Target, an SH3 domain-containing protein from Paenibacillaceae: MSQTYKVMIQHRINYPTPIELTQGQTVILGRVDDDPDGWRNWRYCYTLDHSMEGWVPEQIIQAKDKEGIITENYSAKELDVNEGDTVELLQELNGWGWCMSTNREYGWVPMRNLQLASQ

Starting nanobody binder, numbered sequentially along the chain: EVQLVESGGGLVQPGGSLRLSCTTSTSLNLDVELGWYRQAPGKQRELVASILGRSKTKYADSMKGRFTISRDNARNTVFLEMNNLTTEDTAVYYCNADEFPLSGPRLNYWGQGTQVTVSS

Here is the predicted structure of the unmutated complex.
């Protein structure tokens, strides 16, 4: 069951088209974020034709040498939200929440920008 | 690329106060975390304080009540007000800006550091 969160700090999308991946797709594996205070369990990936790149949760990658097979459909799309907005948290991975806005738009929002709504 | 320039360090007597400033080379979004860290000789770098958005702050337990982080977005500046200083506060203080966009590389920037010396 989803839970309602309040946006305490705005989140803005500033950068390129999110990487979009389909279950079973092969990707080229890049670096991991190994900063102990950083965003653990994200792997930087490239599509084979290098048309898209971005961070992918390690949970959905079956790594084989320098390539990986994506085990679930995935989008790195982030959600533009304003302070005071309400979102539904659908899934939380590695410090980010996959959220739905009241306008039924979907995307990732950093969990640190959100607060569980009180009852 | 973002450059961070610290200022305001120096020599101060115990019980004294300092205000550190960190100016960023460009305006940063409110969801970029800005912070102060310090490193004393022979010790690991440690968080002093951070601020996310306009007012979401964190402080290391030993700094609570003595140190205050704030930001002035119009001047691209984050401040650390340090009061009631002791010799244990002697360290190099570093400014940090951290952003992790899912569609691009991790953006983690550090200043050169400013020395704070509290001498009895």
């Amino acid at each position: 069951m989803s839970q309602t969160y309040k946006v305490m700090i705005q989140h803005r999308i500033n950068y390129p088209t999110p990487i979009e991946l389909t279950q079973g797709q092969t990707v080229i594996l890049g670096r991991v974020d190994d900063d102990p205070d950083g965003w653990r369990n994200w792997r930087y990936c490239y599509t084979l034709d290098h048309s898209m790149e971005g961070w992918v949760p390690e949970q959905i990658i079956q790594a084989k040498d320098k390539e990986g097979i994506i085990t679930e459909n995935y989008s790195a799309k982030e959600l533009d939200v304003n302070e005071g907005d309400t979102v539904e948290l659908l899934q939380e991975l590695n410090g980010w929440g996959w959220c739905m806005s009241t306008n039924r738009e979907y995307g990732w929002v950093p969990m640190r920008n959100l607060q569980l709504a009180s009852q | 690329e973002v450059q961070l320039v610290e200022s305001g360090g120096g020599l101060v007597q115990p019980g004294g106060s300092l205000r550190l400033s960190c100016t960023t080379s460009t305006s940063l979004n409110l969801d970029v975390e800005l912070g102060w860290y310090r490193q004393a000789p022979g010790k690991q770098r440690e968080l002093v304080a951070s601020i996310l958005g306009r007012s979401k702050t964190k402080y290391a337990d030993s700094m609570k009540g003595r140190f205050t982080i704030s930001r002035d977005n119009a001047r691209n500046t984050v401040f650390l007000e340090m009061n009631n200083l002791t010799t244990e506060d002697t360290a190099v203080y570093y400014c940090n800006a951290d952003e992790f966009p899912l569609s691009g590389p991790r953006l983690n920037y550090w200043g050169q550091g400013t020395q704070v010396t509290v001498s009895s």

All structures and effects described here were predicted by a model, and none was tested in the laboratory.

## Candidate 1: positions 31 and 98

The binder mutations D31->Y in CDR1 and D98->E in CDR3 were disfavored by the calculation. D31 had packed against target H11 and hydrogen-bonded to both H11 and the R12 backbone, whereas D98 had only grazed target R112. The candidate could not be placed reliably. Loss of the aspartate's hydrogen bonds was a plausible cause, although neither mutation was tried alone.

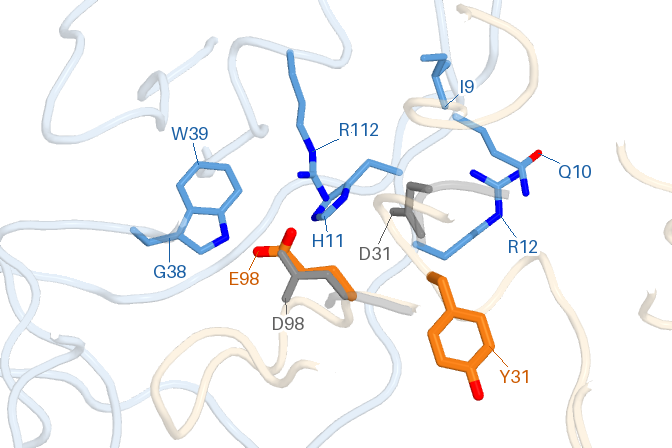
D31->Y and D98->E overlaid on the parent pose, with old side chains gray, new ones orange, and target residues including H11, R12 and R112 blue. Each close-up shows one of several predicted models, with close polar atoms joined by dashes; only those that persist from model to model count as bonds in the text.

## Candidate 2: positions 30 and 52

Pairing L30->Y in CDR1 with L52->T in CDR2 was strongly disfavored. In the parent sequence, L30 rested against target Q10, and L52 against target I9 and R112. No dependable complex emerged. Threonine may have offered too little nonpolar surface, or tyrosine too much bulk.

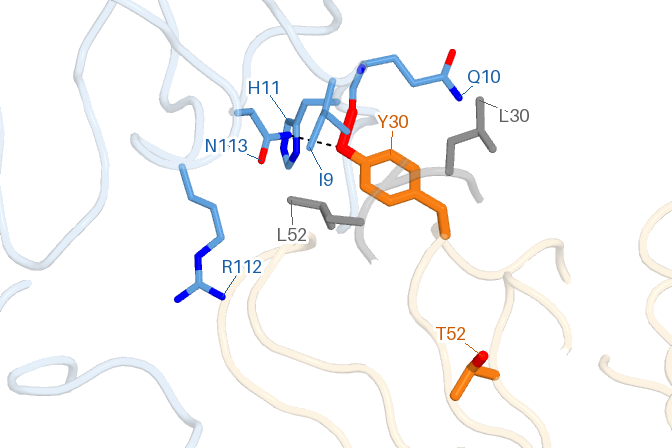
L30->Y and L52->T beside target I9, Q10 and R112.

## Candidate 3: position 101

The CDR3 mutation P101->R was neither favored nor disfavored, and the parent sequence was retained. Proline had lightly brushed target W55 and E78. Arginine packed against target H11, hydrogen-bonded to it and to the R12 backbone, and formed a salt bridge with E78. The cost of desolvating a charge or loosening the loop may have offset these gains.

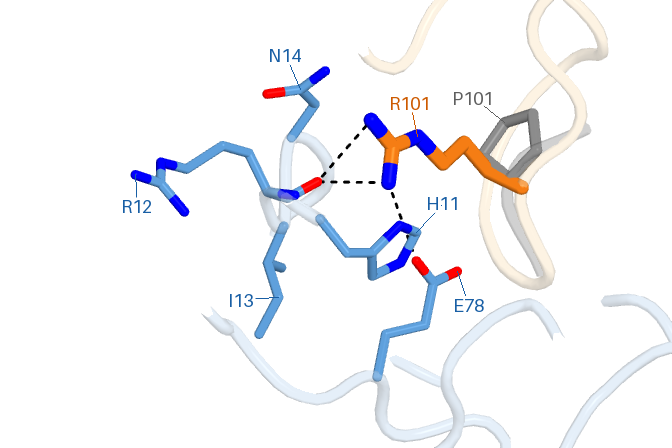
P101->R with target H11, R12 and E78.

## Candidate 4: position 103

With S103->L in CDR3, the calculation strongly disfavored the candidate. Serine had made only marginal contact with target T17, P18, A76 and E78, yet its replacement left the binding geometry unresolved. The position probably offered little room for a larger side chain.

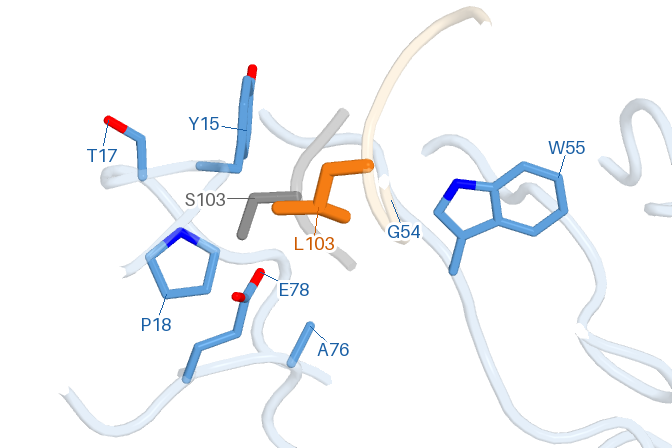
S103->L among target T17, P18, A76 and E78.

## Candidate 5: positions 29 and 103

N29->G in CDR1, combined with S103->D, was heavily disfavored. Both original residues had only skirted the target, N29 near its R12 and N14, and the candidate had no trustworthy pose. Aspartate may have been crowded or repelled by target E78, while glycine may have made CDR1 too flexible.

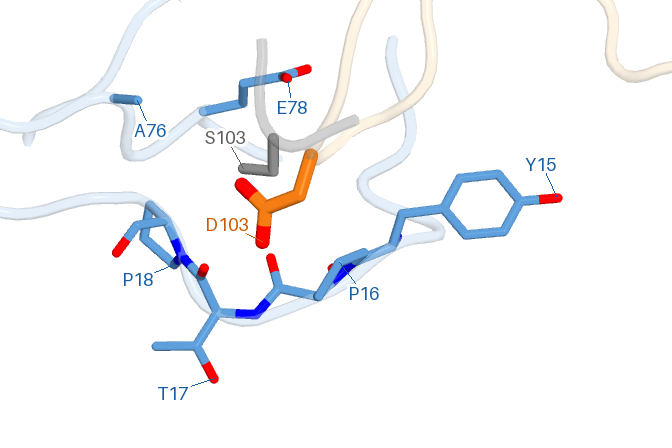
S103->D overlaid on the parent pose, near target T17, P18 and E78.

## Candidate 6: positions 98 and 105

The CDR3 pair D98->T and P105->Q was disfavored by a wide margin. D98 had scarcely reached target R112, and P105 had just brushed target R31. Such slight contacts did not explain why the candidate lacked a reliable placement, though a change in loop shape was possible.

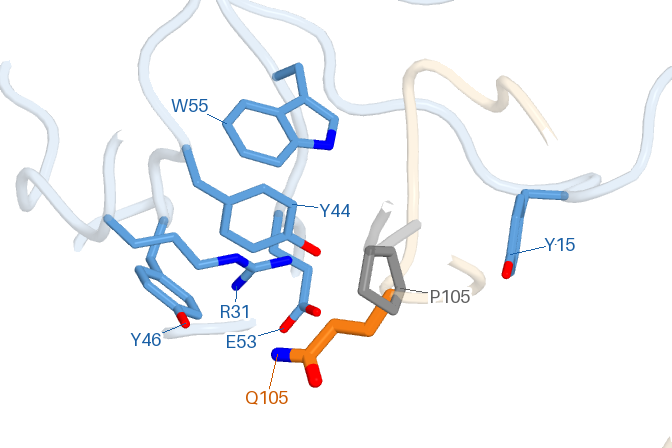
P105->Q with target R31, Y44 and W55.

## Candidate 7: positions 100 and 102

Together, F100->K and L102->M in CDR3 were disfavored. F100 had nestled among target W39, W42, W55 and W96. L102 had packed against target W42, E78, W96 and W108, while its backbone hydrogen-bonded to E78 and the W55 backbone. The new arrangement remained uncertain, but this tryptophan-rich surface probably suited a phenyl ring and a branched hydrocarbon better than flexible replacements, one of them charged.

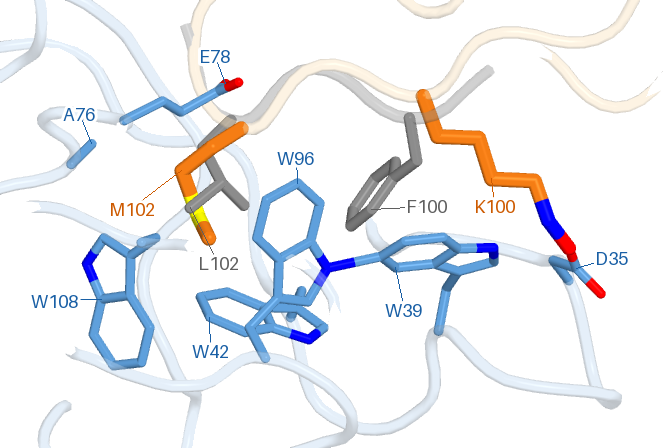
F100->K and L102->M among target W39, W42, W96 and W108.

## Candidate 8: positions 29 and 31

N29->Y and D31->W produced a candidate that the calculation disfavored. Large rings replaced N29's glancing contacts and D31's hydrogen-bonding carboxylate, and no convincing pose was found. As in candidate 1, the result was consistent with a preference for a small polar partner beside target H11 and R12.

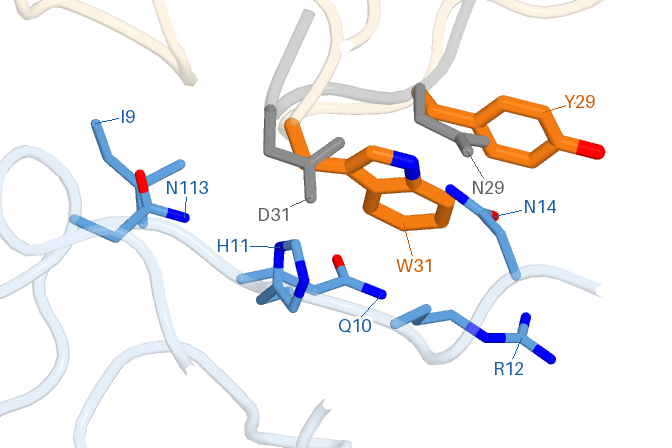
N29->Y and D31->W near target H11, R12 and N14.

## Candidate 9: positions 101 and 108

P101->R together with N108->R in CDR3 was favored by the calculation, and both mutations entered the parent sequence. In place of proline's faint contacts, R101 packed against target H11, Y15 and E78, formed a salt bridge with E78, and hydrogen-bonded to the R12 backbone. Its own backbone bonded to target W55. At binder position 108, a hydrogen bond to target D35 became a salt bridge, while nearby R106 shifted its packing from target W39 to D33.

Because P101->R alone had been neutral, the gain presumably came from the added charge pairing at target D35, either by itself or in cooperation with R101.

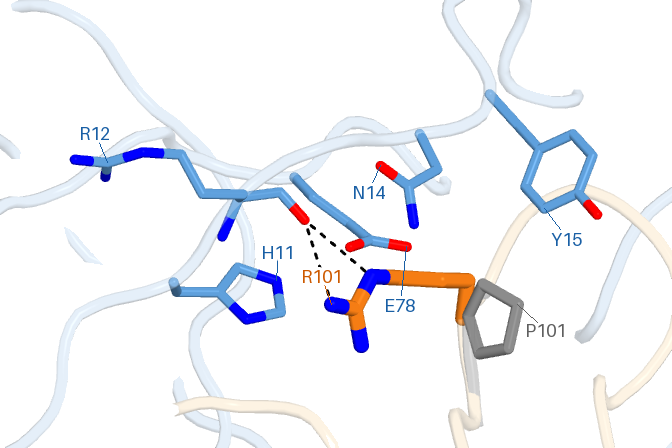
P101->R with target H11, R12, Y15 and E78.

## Candidate 10: position 107

Against the new parent sequence, L107->A in CDR3 was disfavored. Leucine had leaned on target Y15, whereas alanine kept no persistent contact. A methyl group was apparently too short to reach the tyrosine, and it may also have supported the loop less well.

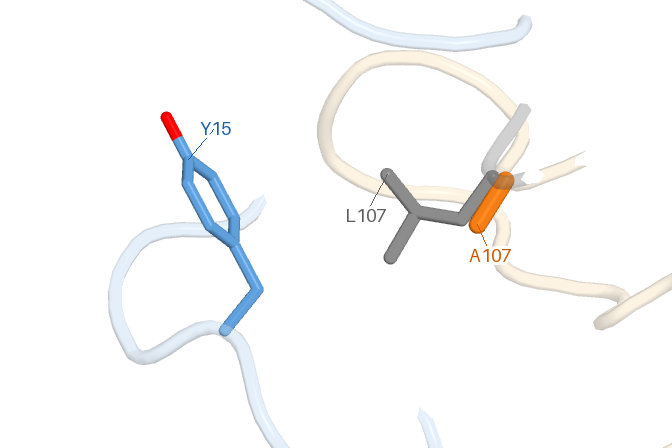
L107->A beside target Y15.

## Candidate 11: positions 52 and 102

L52->W with L102->I left the calculation essentially indifferent, and neither was carried forward. W52 preserved packing against target I9 and R112 and extended it to N113. I102 retained leucine's contacts and backbone hydrogen bonds and added packing against target W55.

Elsewhere, binder L30 gained contact with target I9, and S103 with target P18 and E78. However, D31 lost its bond to the target R12 backbone, and K56 its packing against target I9. Gains and losses seemed to balance.

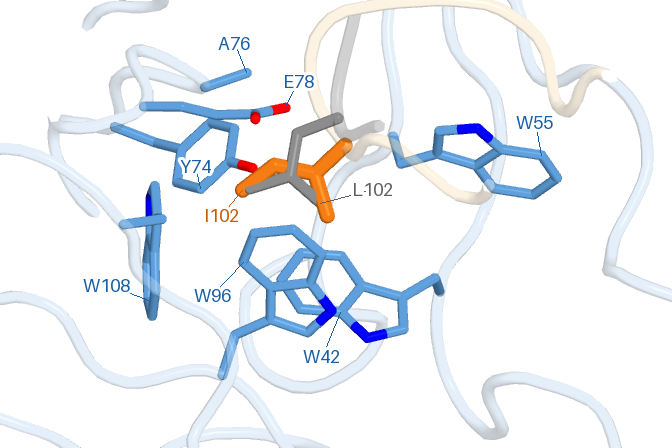
L102->I among target W42, W55, W96 and W108.

## Candidate 12: positions 52 and 102

At the same sites, L52->V and L102->Q were strongly disfavored. The candidate could not be positioned with any assurance. Valine may have fallen short of target I9 and R112, and glutamine would have brought a polar amide among the tryptophans that had surrounded leucine. Their separate effects remained unknown.

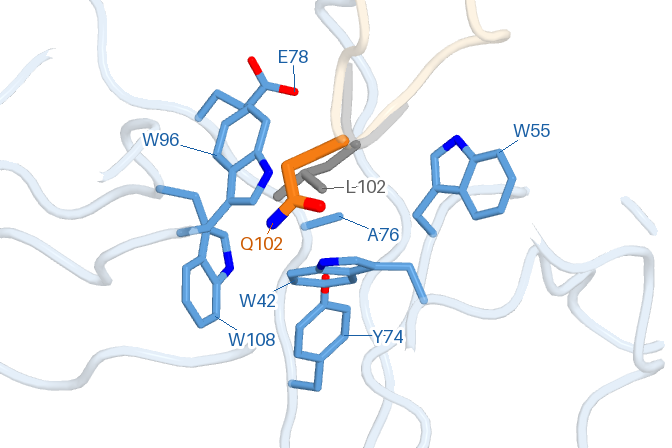
L102->Q with target W42, E78, W96 and W108.

## Candidate 13: position 104

The single CDR3 mutation G104->F was favored and joined the parent sequence. Glycine had supplied only a backbone hydrogen bond to target W55. Phenylalanine kept that bond and laid its ring against target N14 and Y15. Binder P105 also gained packing against target Y44, although R106 lost its packing against target D33. The ring probably helped by covering available surface without disturbing the backbone attachment.

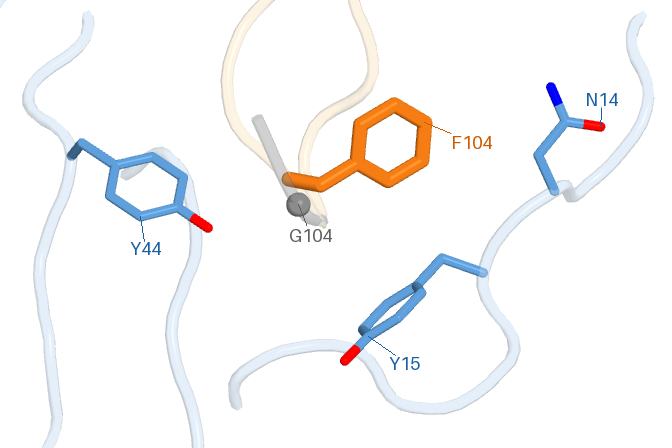
G104->F beside target N14, Y15 and Y44.

## Candidate 14: position 107

When L107->E was introduced, the calculation disfavored it. L107 no longer touched the target consistently in this parent sequence, and neither did glutamate. Binder R101 even gained a hydrogen bond to target H11, so the contacts did not account for the result. Leucine may have served the loop's own structure.

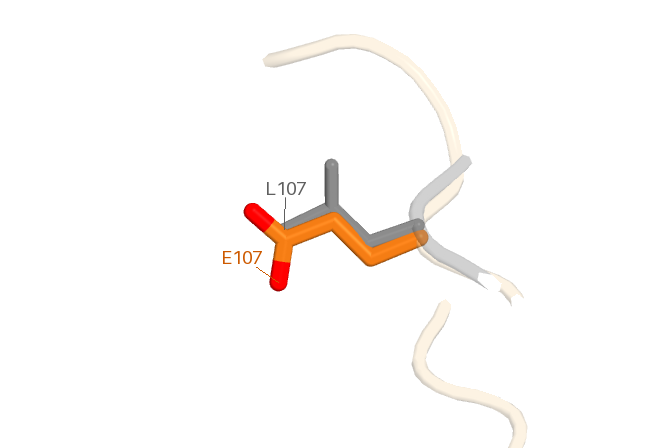
L107->E, with no target residue close enough to be drawn.

## Candidate 15: positions 52 and 107

The combination of L52->H and L107->E was disfavored. Histidine packed against target I9 and R112 as leucine had, and position 107 still lacked a lasting contact. Binder D31 traded its bond to the target R12 backbone for one to N113, and R106 regained packing against target D33. Meanwhile, L30 lost contact with target Q10, and E99 its hydrogen bond to target N14. Since L107->E was unfavorable alone, histidine's contribution was unclear.

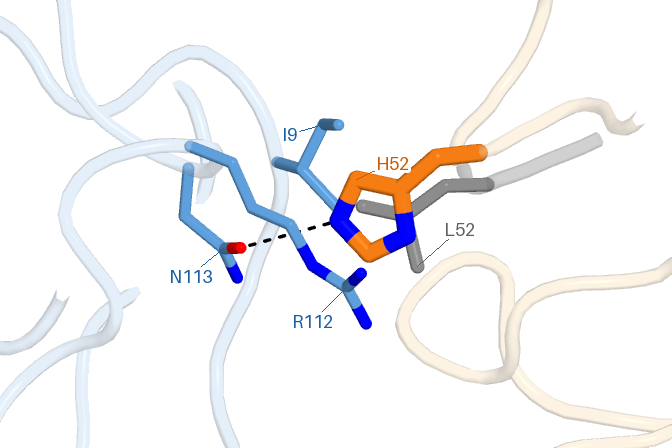
L52->H with target I9, R112 and N113.

## Candidate 16: positions 29 and 52

N29->S paired with L52->H was disfavored by the calculation. N29 had by now come to pack against target R12, whereas serine merely grazed target Q10. H52 kept leucine's packing and added hydrogen bonds to target R112 and N113. Again, D31 switched from the target R12 backbone to N113, and L30 lost target Q10. The new bonds apparently did not compensate for the disturbed CDR1 contacts.

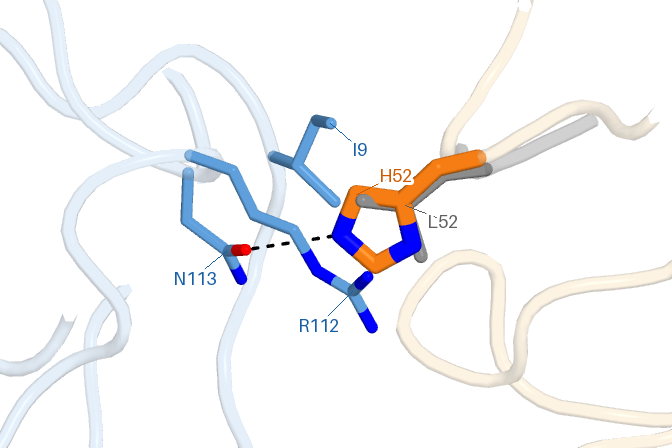
L52->H beside target I9, R112 and N113.

## The resulting design

Candidate 13, carrying P101->R, G104->F and N108->R, was the best overall. The calculation strongly favored it over the starting nanobody, and its interface was predicted with moderate confidence.

Its sequence: EVQLVESGGGLVQPGGSLRLSCTTSTSLNLDVELGWYRQAPGKQRELVASILGRSKTKYADSMKGRFTISRDNARNTVFLEMNNLTTEDTAVYYCNADEFRLSFPRLRYWGQGTQVTVSS

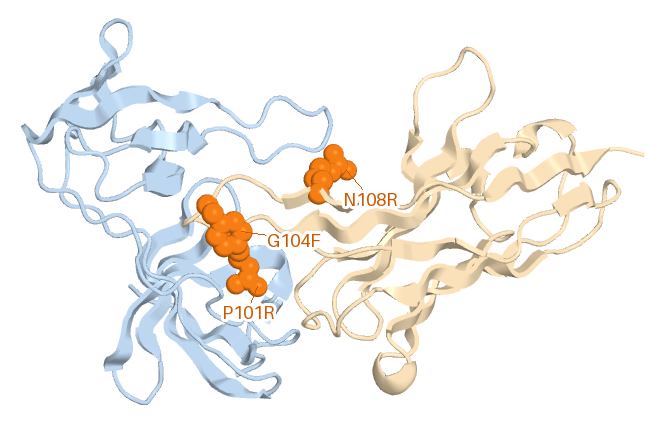
The whole final complex, with the target pale blue, the binder pale orange, and the side chains introduced by P101->R, G104->F and N108->R as orange spheres.

## What the predictions favored

The predictions favored a hydrophobic CDR3 core secured by backbone hydrogen bonds to target W55 and E78. An aromatic residue at binder position 100 and a branched nonpolar one at 102 met the target's tryptophans, while phenylalanine at 104 covered target N14 and Y15.

Complementary charges surrounded this core. Binder R106 and R108 faced the acidic patch of target D33 and D35, R101 paired with target E78, R54 with target E83, and E33 with target R112. The preferred design also kept a hydrogen-bonding aspartate at 31 and leucines at 30 and 52 against the target's I9 to R12 segment.

The clearest mutations to avoid were leucine at 103 and alanine or glutamate at 107, each disfavored alone. Paired mutations argued more tentatively against aromatics at 29 to 31, lysine at 100, glutamine at 102, aspartate at 103, smaller or polar residues at 52, and changes to D98 or P105. Additional contacts alone did not ensure better predicted binding, particularly when existing CDR1 contacts were lost in exchange.